# Editing a minibinder against a peptidylprolyl isomerase

The target is a peptidylprolyl isomerase from Leotiomyceta.

Target sequence: MGVTKQLISPGNGTDKPKQGDTITMEYTGTLYDQNAPDNKGKQFDSSVGRGDFQTKIGVGQVIRGWDEGVLSADGGMTLGEKCRLTITGDYAYGSRGFPGLIPPNATLVFDVQLKGINSKMM

Starting binder: DEEEEERLEEFMREAREVMEEIEELYREARRRGADYAEFARAILRFARRKDYPLIFMINMFRVYLEYRERKERER

Predicted starting complex, target first:
Amino acid sequence: MGVTKQLISPGNGTDKPKQGDTITMEYTGTLYDQNAPDNKGKQFDSSVGRGDFQTKIGVGQVIRGWDEGVLSADGGMTLGEKCRLTITGDYAYGSRGFPGLIPPNATLVFDVQLKGINSKMM
Amino acid sequence: DEEEEERLEEFMREAREVMEEIEELYREARRRGADYAEFARAILRFARRKDYPLIFMINMFRVYLEYRERKERER
Repeated sequence: MGVTKQLISPGNGTDKPKQGDTITMEYTGTLYDQNAPDNKGKQFDSSVGRGDFQTKIGVGQVIRGWDEGVLSADGGMTLGEKCRLTITGDYAYGSRGFPGLIPPNATLVFDVQLKGINSKMM
Repeated sequence: DEEEEERLEEFMREAREVMEEIEELYREARRRGADYAEFARAILRFARRKDYPLIFMINMFRVYLEYRERKERER
């Protein structure tokens, strides 16, 4: 339940974001599909082609699965790390989902790379 | 509870510009008698016009709805 992290590529192993930091992230979000490669079904959002996404982390400006996936899962992400976050609906958009885009209680799969912590960039 | 409400109020202040836009969309939706799905589609159109990441915008929408529900219970 919640968020699980699969490491794709290690970061620098030392620089970790803290609650309230502004992170810079590249991401692609898909609906979970047990029949798809890497369980990555239909894409609903991506920063690729739009520029990297900046947000405060650990403060609820993004879904809980991101806050916990970045800060806590497997000891937290480090600068440069790529990982796959599988996020259950209760840590994402819940029973409401988002009509036309994300079904009720949908599990999501995010491939992410932590490209920056505040002013420090990978 | 009161501590959670205070935290929600502080969050709303920090995200003021986005929340004010969502509030305006909410008031417009209510004037039209729009249901939840129509309101959600308006939020999506707004996010696309402003080029907001959907992970951010959908979460702000959820927080806004929680805020409205708390305020309506206080009446």

All structures and effects on binding here are computed predictions, not measurements.

## Trial 1: I55→M

Binder I55, early in helix 3, sits in a pocket lined by target Y27, F53, V62, I63, W66 and F110. With methionine there, the binder is predicted to hold about as tightly as the start, which remains the working design. M55 keeps the aromatic contacts but loses target V62 and I63, suggesting some latitude in hydrophobic shape.

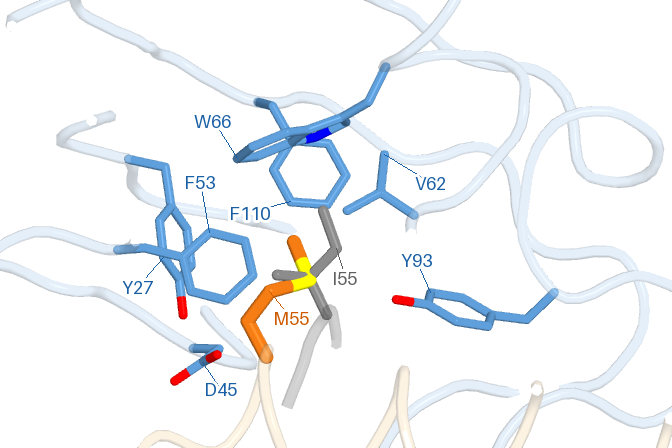
I55→M, with the old side chain gray, the new one orange, and target residues including Y27, W66 and F110 blue. In every panel, a dashed line is a polar contact in that particular model; the text counts only contacts that most of the models share.

## Trial 2: M60→I and F61→W

On helix 3, M60 touches target Q61, and F61 rests against target F98. These edits probably leave binding about as tight in the model, and neither is kept. I60 loses its contact, while W61 still meets F98, so the larger ring seems to add little.

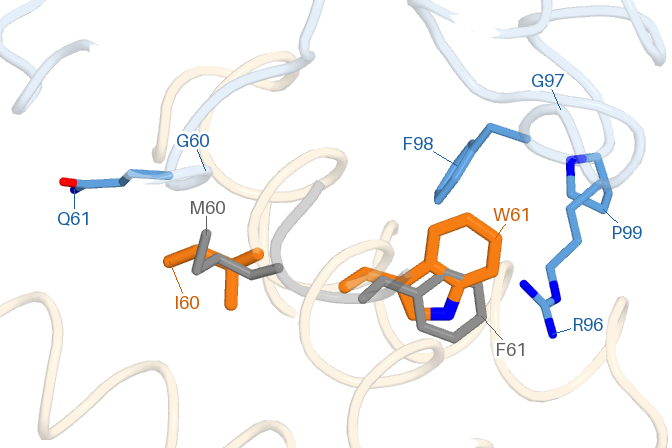
M60→I and F61→W with target Q61, R96 and F98.

## Trial 3: F11→I

F11, on helix 1, lies against target loop residues G60 and Q61. Isoleucine makes predicted binding much stronger and enters the working design. I11 touches only G60, while binder N59 gains target I63. A smaller side chain may let the binder settle better against this loop, though the contacts hardly explain so large a gain.

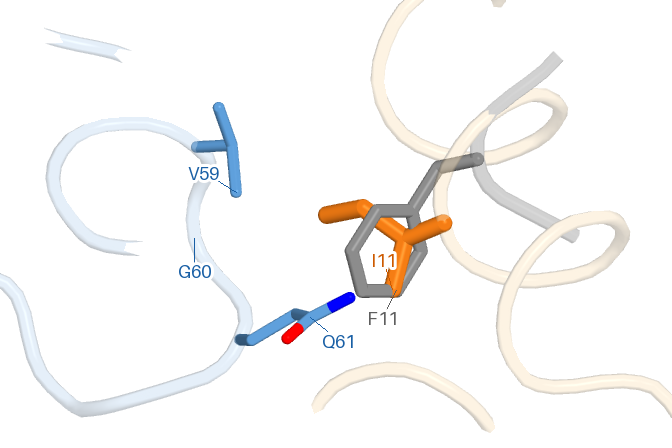
F11→I with target V59, G60 and Q61.

## Trial 4: L54→I and I55→E

L54 opens helix 3 against target D45, and I55 fills the aromatic pocket; both make backbone hydrogen bonds to D45. With these edits installed, the binder is expected to prove far inferior, so they are dropped. I54 preserves its contacts, but E55 retains only target F110. Burying a charge among nonpolar side chains is the likely cost.

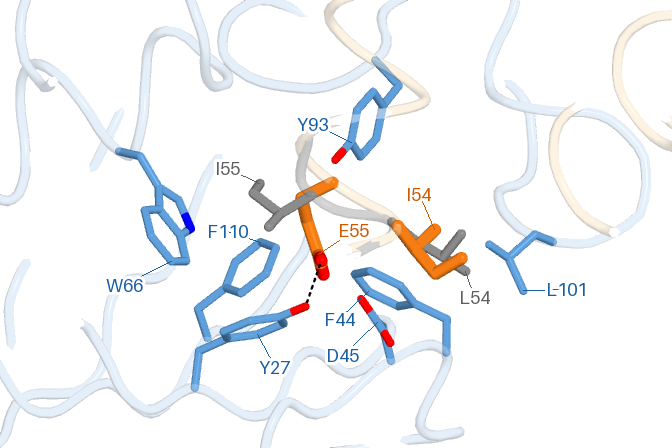
L54→I and I55→E with target D45, W66 and F110.

## Trial 5: F56→W

Binder F56, on helix 3, leans on target F53. In predicted binding, the tryptophan variant is essentially unchanged, and F56 stays. W56 keeps that contact and also reaches target Q61, but the added surface apparently contributes little.

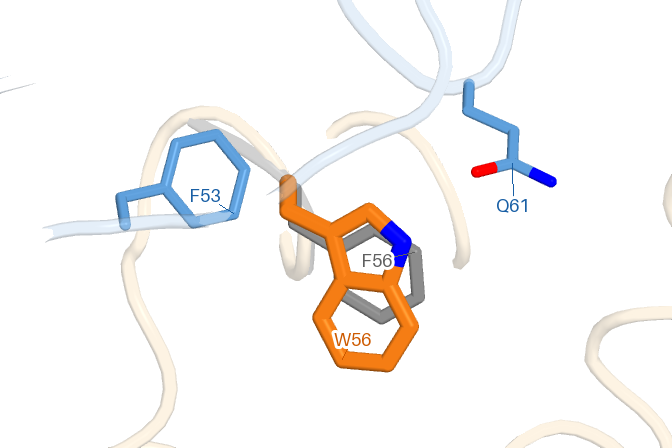
F56→W with target F53 and Q61.

## Trial 6: L54→I and I55→P

This trial again changes L54, beside target D45, and I55, in the pocket. The result is a much looser predicted binder than the working design and is discarded. I54 holds its contacts, while P55 touches only target Y27 and F110. Proline has no backbone NH to donate, which probably explains its missing hydrogen bond to D45.

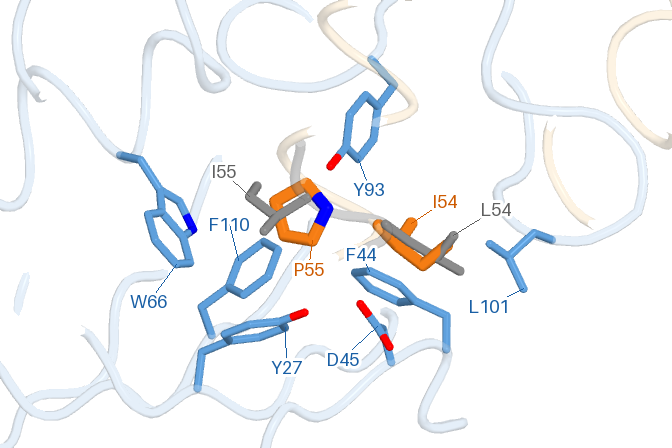
L54→I and I55→P with target Y27, D45 and F110.

## Trial 7: P53→S, I55→V, I58→L and L65→V

P53, in the loop before helix 3, touches target F53. Along that helix, I55 occupies the pocket, I58 meets target Y93 and F98, and L65 meets target R96. Together the edits are predicted to leave the binder holding more tightly, and all are carried forward.

S53 adds target Y27. V55 gives up target V62 and I63 but keeps the aromatic contacts and adds a backbone hydrogen bond to Y93. L58 and V65 keep the same partners. The start of the helix may seat better, though no single edit can be credited.

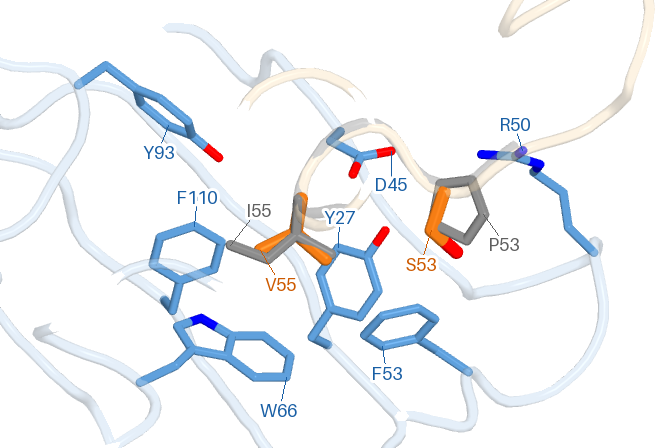
P53→S and I55→V with target Y27, D45, F53 and Y93.

## Trial 8: Y36→L, F56→R, L58→I and N59→V

Y36, on helix 2, touches target P99, F56 meets target F53, and L58 meets target Y93 and F98. N59, on helix 3, hydrogen-bonds to the backbone of target G60, Q61 and V62. The edits make modelled binding much weaker and are dropped. R56 and I58 keep their partners, but L36 only grazes target R96 and V59 makes none of those hydrogen bonds. Leaving the target backbone unpaired is a plausible cause.

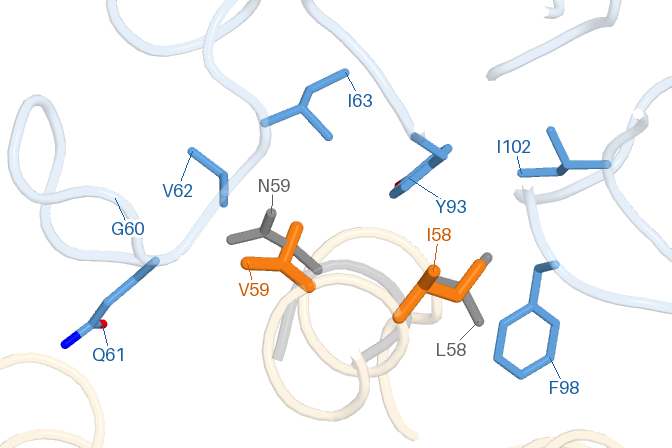
L58→I and N59→V with target G60, Q61, V62 and Y93.

## Trial 9: N59→F and E69→R

N59 bonds to the target's loop backbone, and E69, late in helix 3, forms a salt bridge with target R96. With both replaced, the binder is expected to be far inferior, and the working design stands. F59 covers the loop without hydrogen bonds, and R69 puts a positive charge next to R96. Either change could account for the loss.

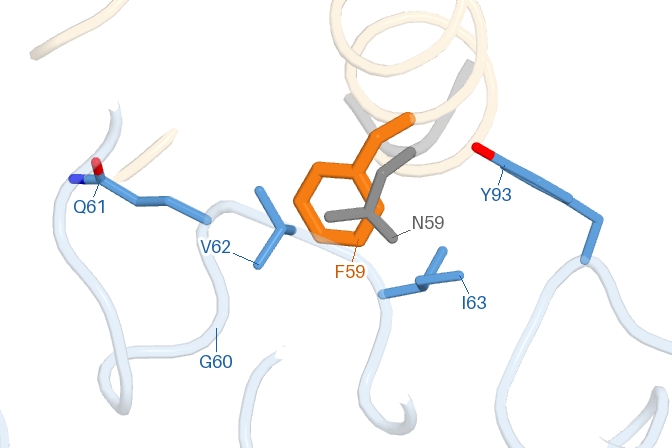
N59→F with target G60, Q61, V62 and I63.

## Trial 10: A15→R and N59→Q

A15, on helix 1, has no stable target contact, while N59 bonds to target G60, Q61 and V62. Predicted binding is improved in this variant, and both edits join the working design. Q59 keeps the backbone bonds to G60 and V62, while binder R15 and E14 now hydrogen-bond to target Q61. The pair may help by retaining an amide at the loop while engaging more of helix 1.

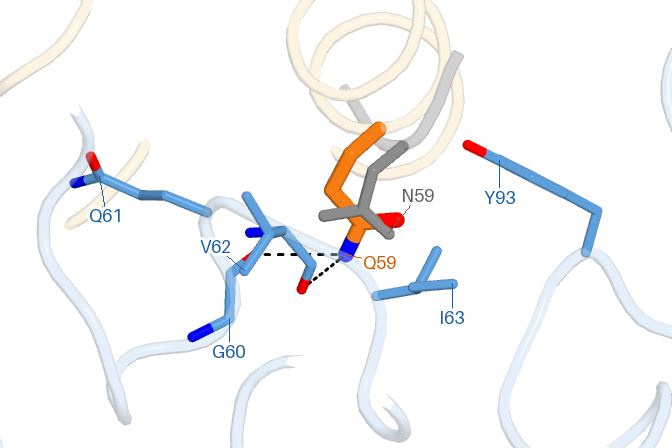
N59→Q with target G60, Q61, V62 and I63.

## Trial 11: D35→S, S53→P, M60→A and R62→S

Binder loop residue D35 makes no lasting contact, S53 hydrogen-bonds to target Y27, and M60 touches target Q61. R62, on helix 3, bonds to the backbone of target A92 and lies against Y93. The edited binder is predicted to hold far more loosely and is set aside. P53 and S62 lose those hydrogen bonds, A60 loses Q61, and S35 remains unengaged. The losses probably add up.

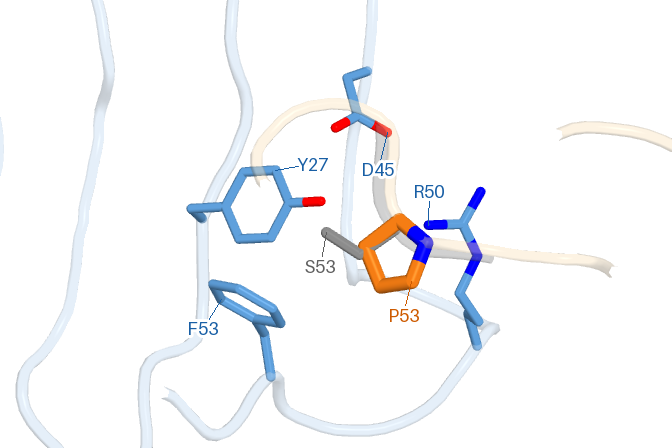
S53→P with target Y27, D45, R50 and F53.

## Trial 12: Y36→V, D51→E, F61→Y and R62→V

Y36 touches target R96 and P99, and binder loop residue D51 forms a salt bridge with target R50. F61 meets target F98, and R62 engages target A92 and Y93. The edits probably leave binding less tight, as modelled, and are not kept. Y61 retains F98, but V36 disengages, E51 trades the salt bridge for a backbone hydrogen bond, and V62 only brushes Y93. Losing R62 may again contribute.

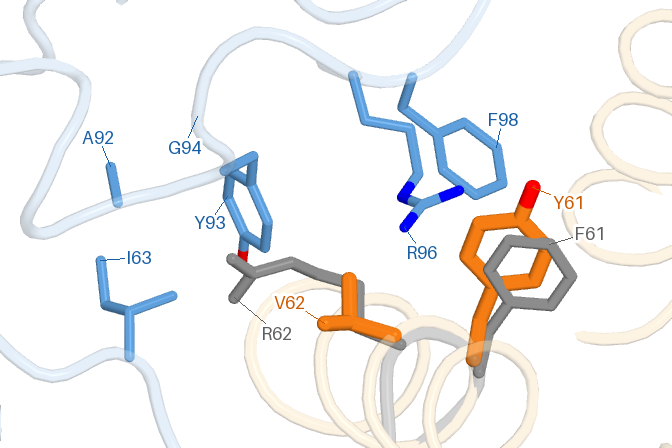
F61→Y and R62→V with target A92, Y93 and F98.

## Trial 13: I11→Y and L58→V

I11 rests on target G60 and Q61, and L58 on target Y93 and F98. The pair makes computed binding much weaker and is dropped. Y11 loses G60, and binder E14 loses its bond to Q61, while V58 keeps both partners. A ring at 11 may crowd the loop, and the shorter valine may fit less snugly.

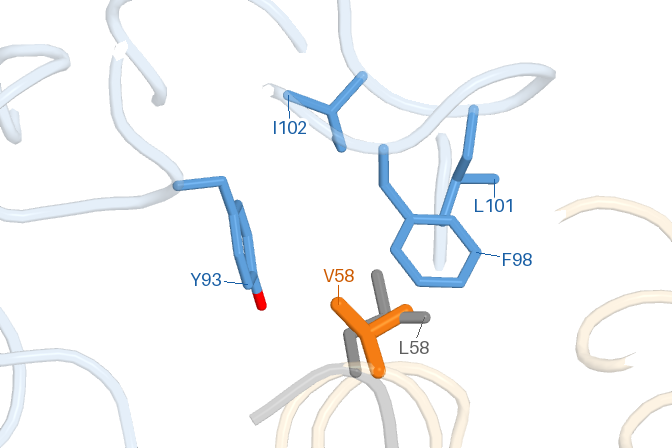
L58→V with target Y93, F98, L101 and I102.

## Trial 14: I11→Y and Y52→K

I11 sits on target G60 and Q61, while binder loop residue Y52 scarcely reaches target R50. With these edits in place, the binder is expected to prove inferior, so neither stays. K52 remains marginal. Y11 hydrogen-bonds to the G60 backbone, but binder E14 loses its links to target K56 and Q61. Again, an aromatic at 11 seems to unsettle helix 1.

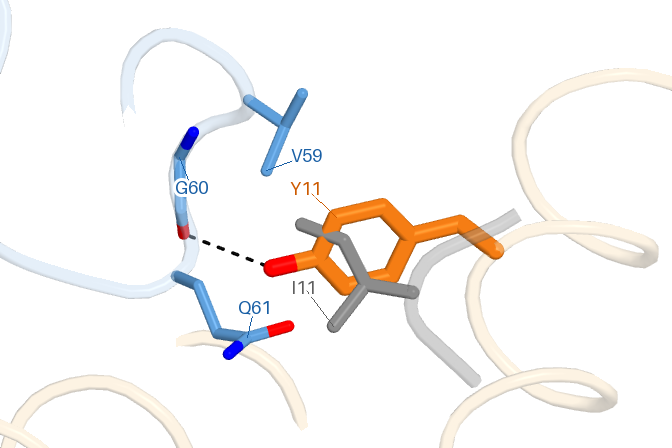
I11→Y with target V59, G60 and Q61.

## Trial 15: Y36→P, R41→K, I43→M and F61→N

On helix 2, Y36 touches target R96 and P99, R41 touches P99, and I43 shares target F98 with binder F61. For predicted binding, this variant is about unchanged, and it is not adopted. M43 keeps F98, but the other edited positions lose most or all contact. This edge of the interface appears forgiving.

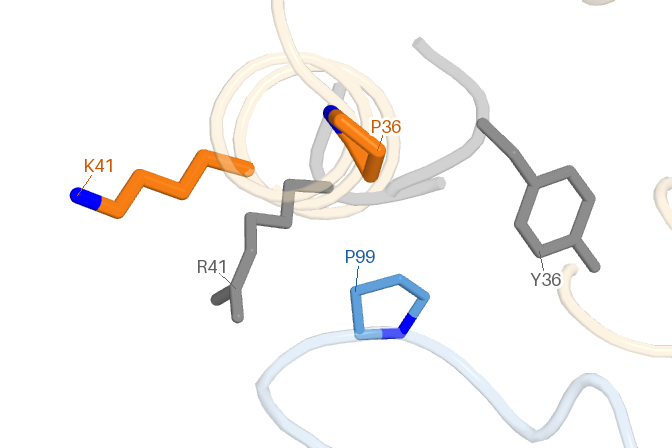
Y36→P and R41→K with target P99, the old binder overlaid on the new pose.

## Trial 16: D51→G, S53→P, L58→I and Q59→Y

D51 pairs with target R50, S53 bonds to target Y27, L58 meets target Y93 and F98, and Q59 bonds to target G60 and V62. The combination yields a much looser predicted binder and is discarded. I58 keeps its partners, but the salt bridge and the bonds to Y27 and V62 disappear. Y59 still bonds to G60, which is apparently too little to compensate.

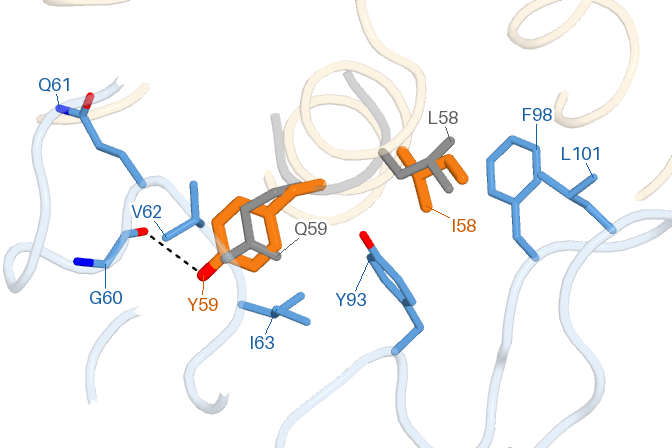
L58→I and Q59→Y with target G60, V62, Y93 and F98.

## Trial 17: L54→M and L58→Y

L54 lies against target D45, and L58 against target Y93 and F98. These edits are expected to leave the binder holding far less tightly, and both leucines stay. M54 adds target L101, and both new residues hydrogen-bond to Y93. However, binder I11, Y36 and V55 lose target G60, P99 and Y27, respectively. The bulky tyrosine may shift the binder enough to outweigh the local gains.

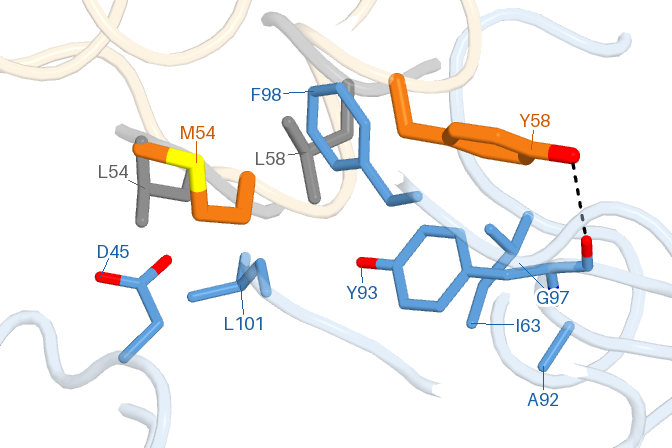
L54→M and L58→Y with target D45, Y93, F98 and L101.

## Trial 18: E14→Y and R15→N

On helix 1, E14 and R15 both hydrogen-bond to target Q61, and E14 forms a salt bridge with target K56. The edits make predicted binding weaker and are dropped. N15 maintains the Q61 contacts, whereas Y14 has no steady partner, pointing to the lost glutamate as the likelier cause.

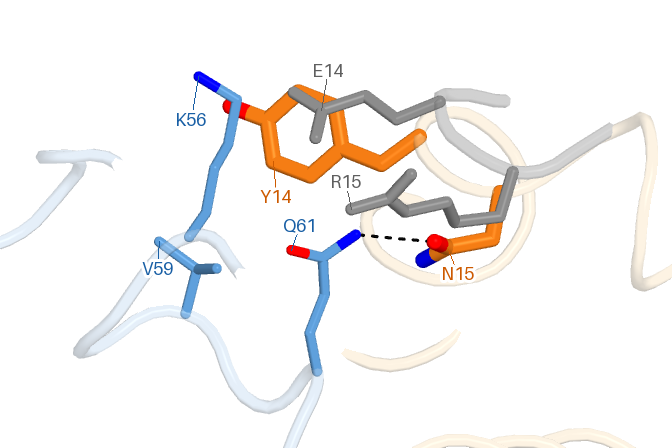
E14→Y and R15→N with target K56, V59 and Q61.

## The final design

The best design is the one from trial 10, carrying F11→I, A15→R, P53→S, I55→V, I58→L, N59→Q and L65→V. It is predicted to bind far better than the start, with a confidently modelled interface.

Final binder: DEEEEERLEEIMRERREVMEEIEELYREARRRGADYAEFARAILRFARRKDYSLVFMLQMFRVYVEYRERKERER

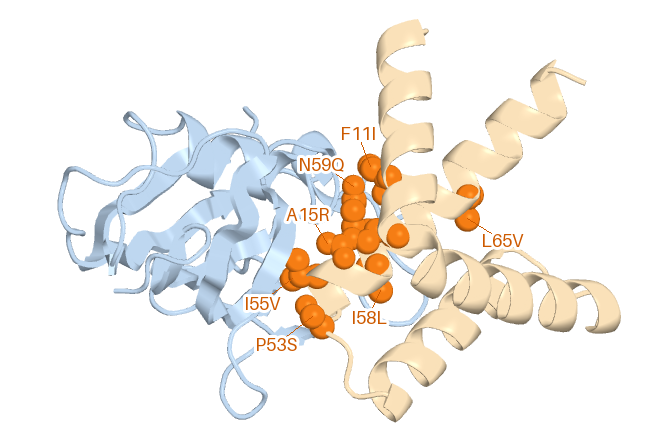
The final complex, with the target pale blue, the binder pale orange and side chains that differ from the start as orange spheres.

## What this target wants from a binder

The predictions favor an interface centred on the start of helix 3. Binder position 55 suits an aliphatic side chain, such as valine, isoleucine or methionine, in the aromatic pocket, with its backbone bonded to target D45. Leucine at 58 fits against target Y93 and F98, and glutamine or asparagine at 59 pairs with the backbone of the target's G60–V62 loop.

On helix 1, isoleucine over phenylalanine at 11 is the only gain isolated by a single edit. Combined edits suggest keeping the surrounding polar contacts: binder E14 with target K56 and Q61, R15 with target Q61, D51 with target R50, S53 with target Y27, R62 with target A92, and E69 with target R96. Binder positions 36, 41, 43 and 61 look more tolerant.

The predictions disfavor aromatics at 11, proline at 53, glutamate or proline at 55, valine or tyrosine at 58, valine or aromatics at 59, and a positive charge at 69, although most of these are seen only alongside other edits.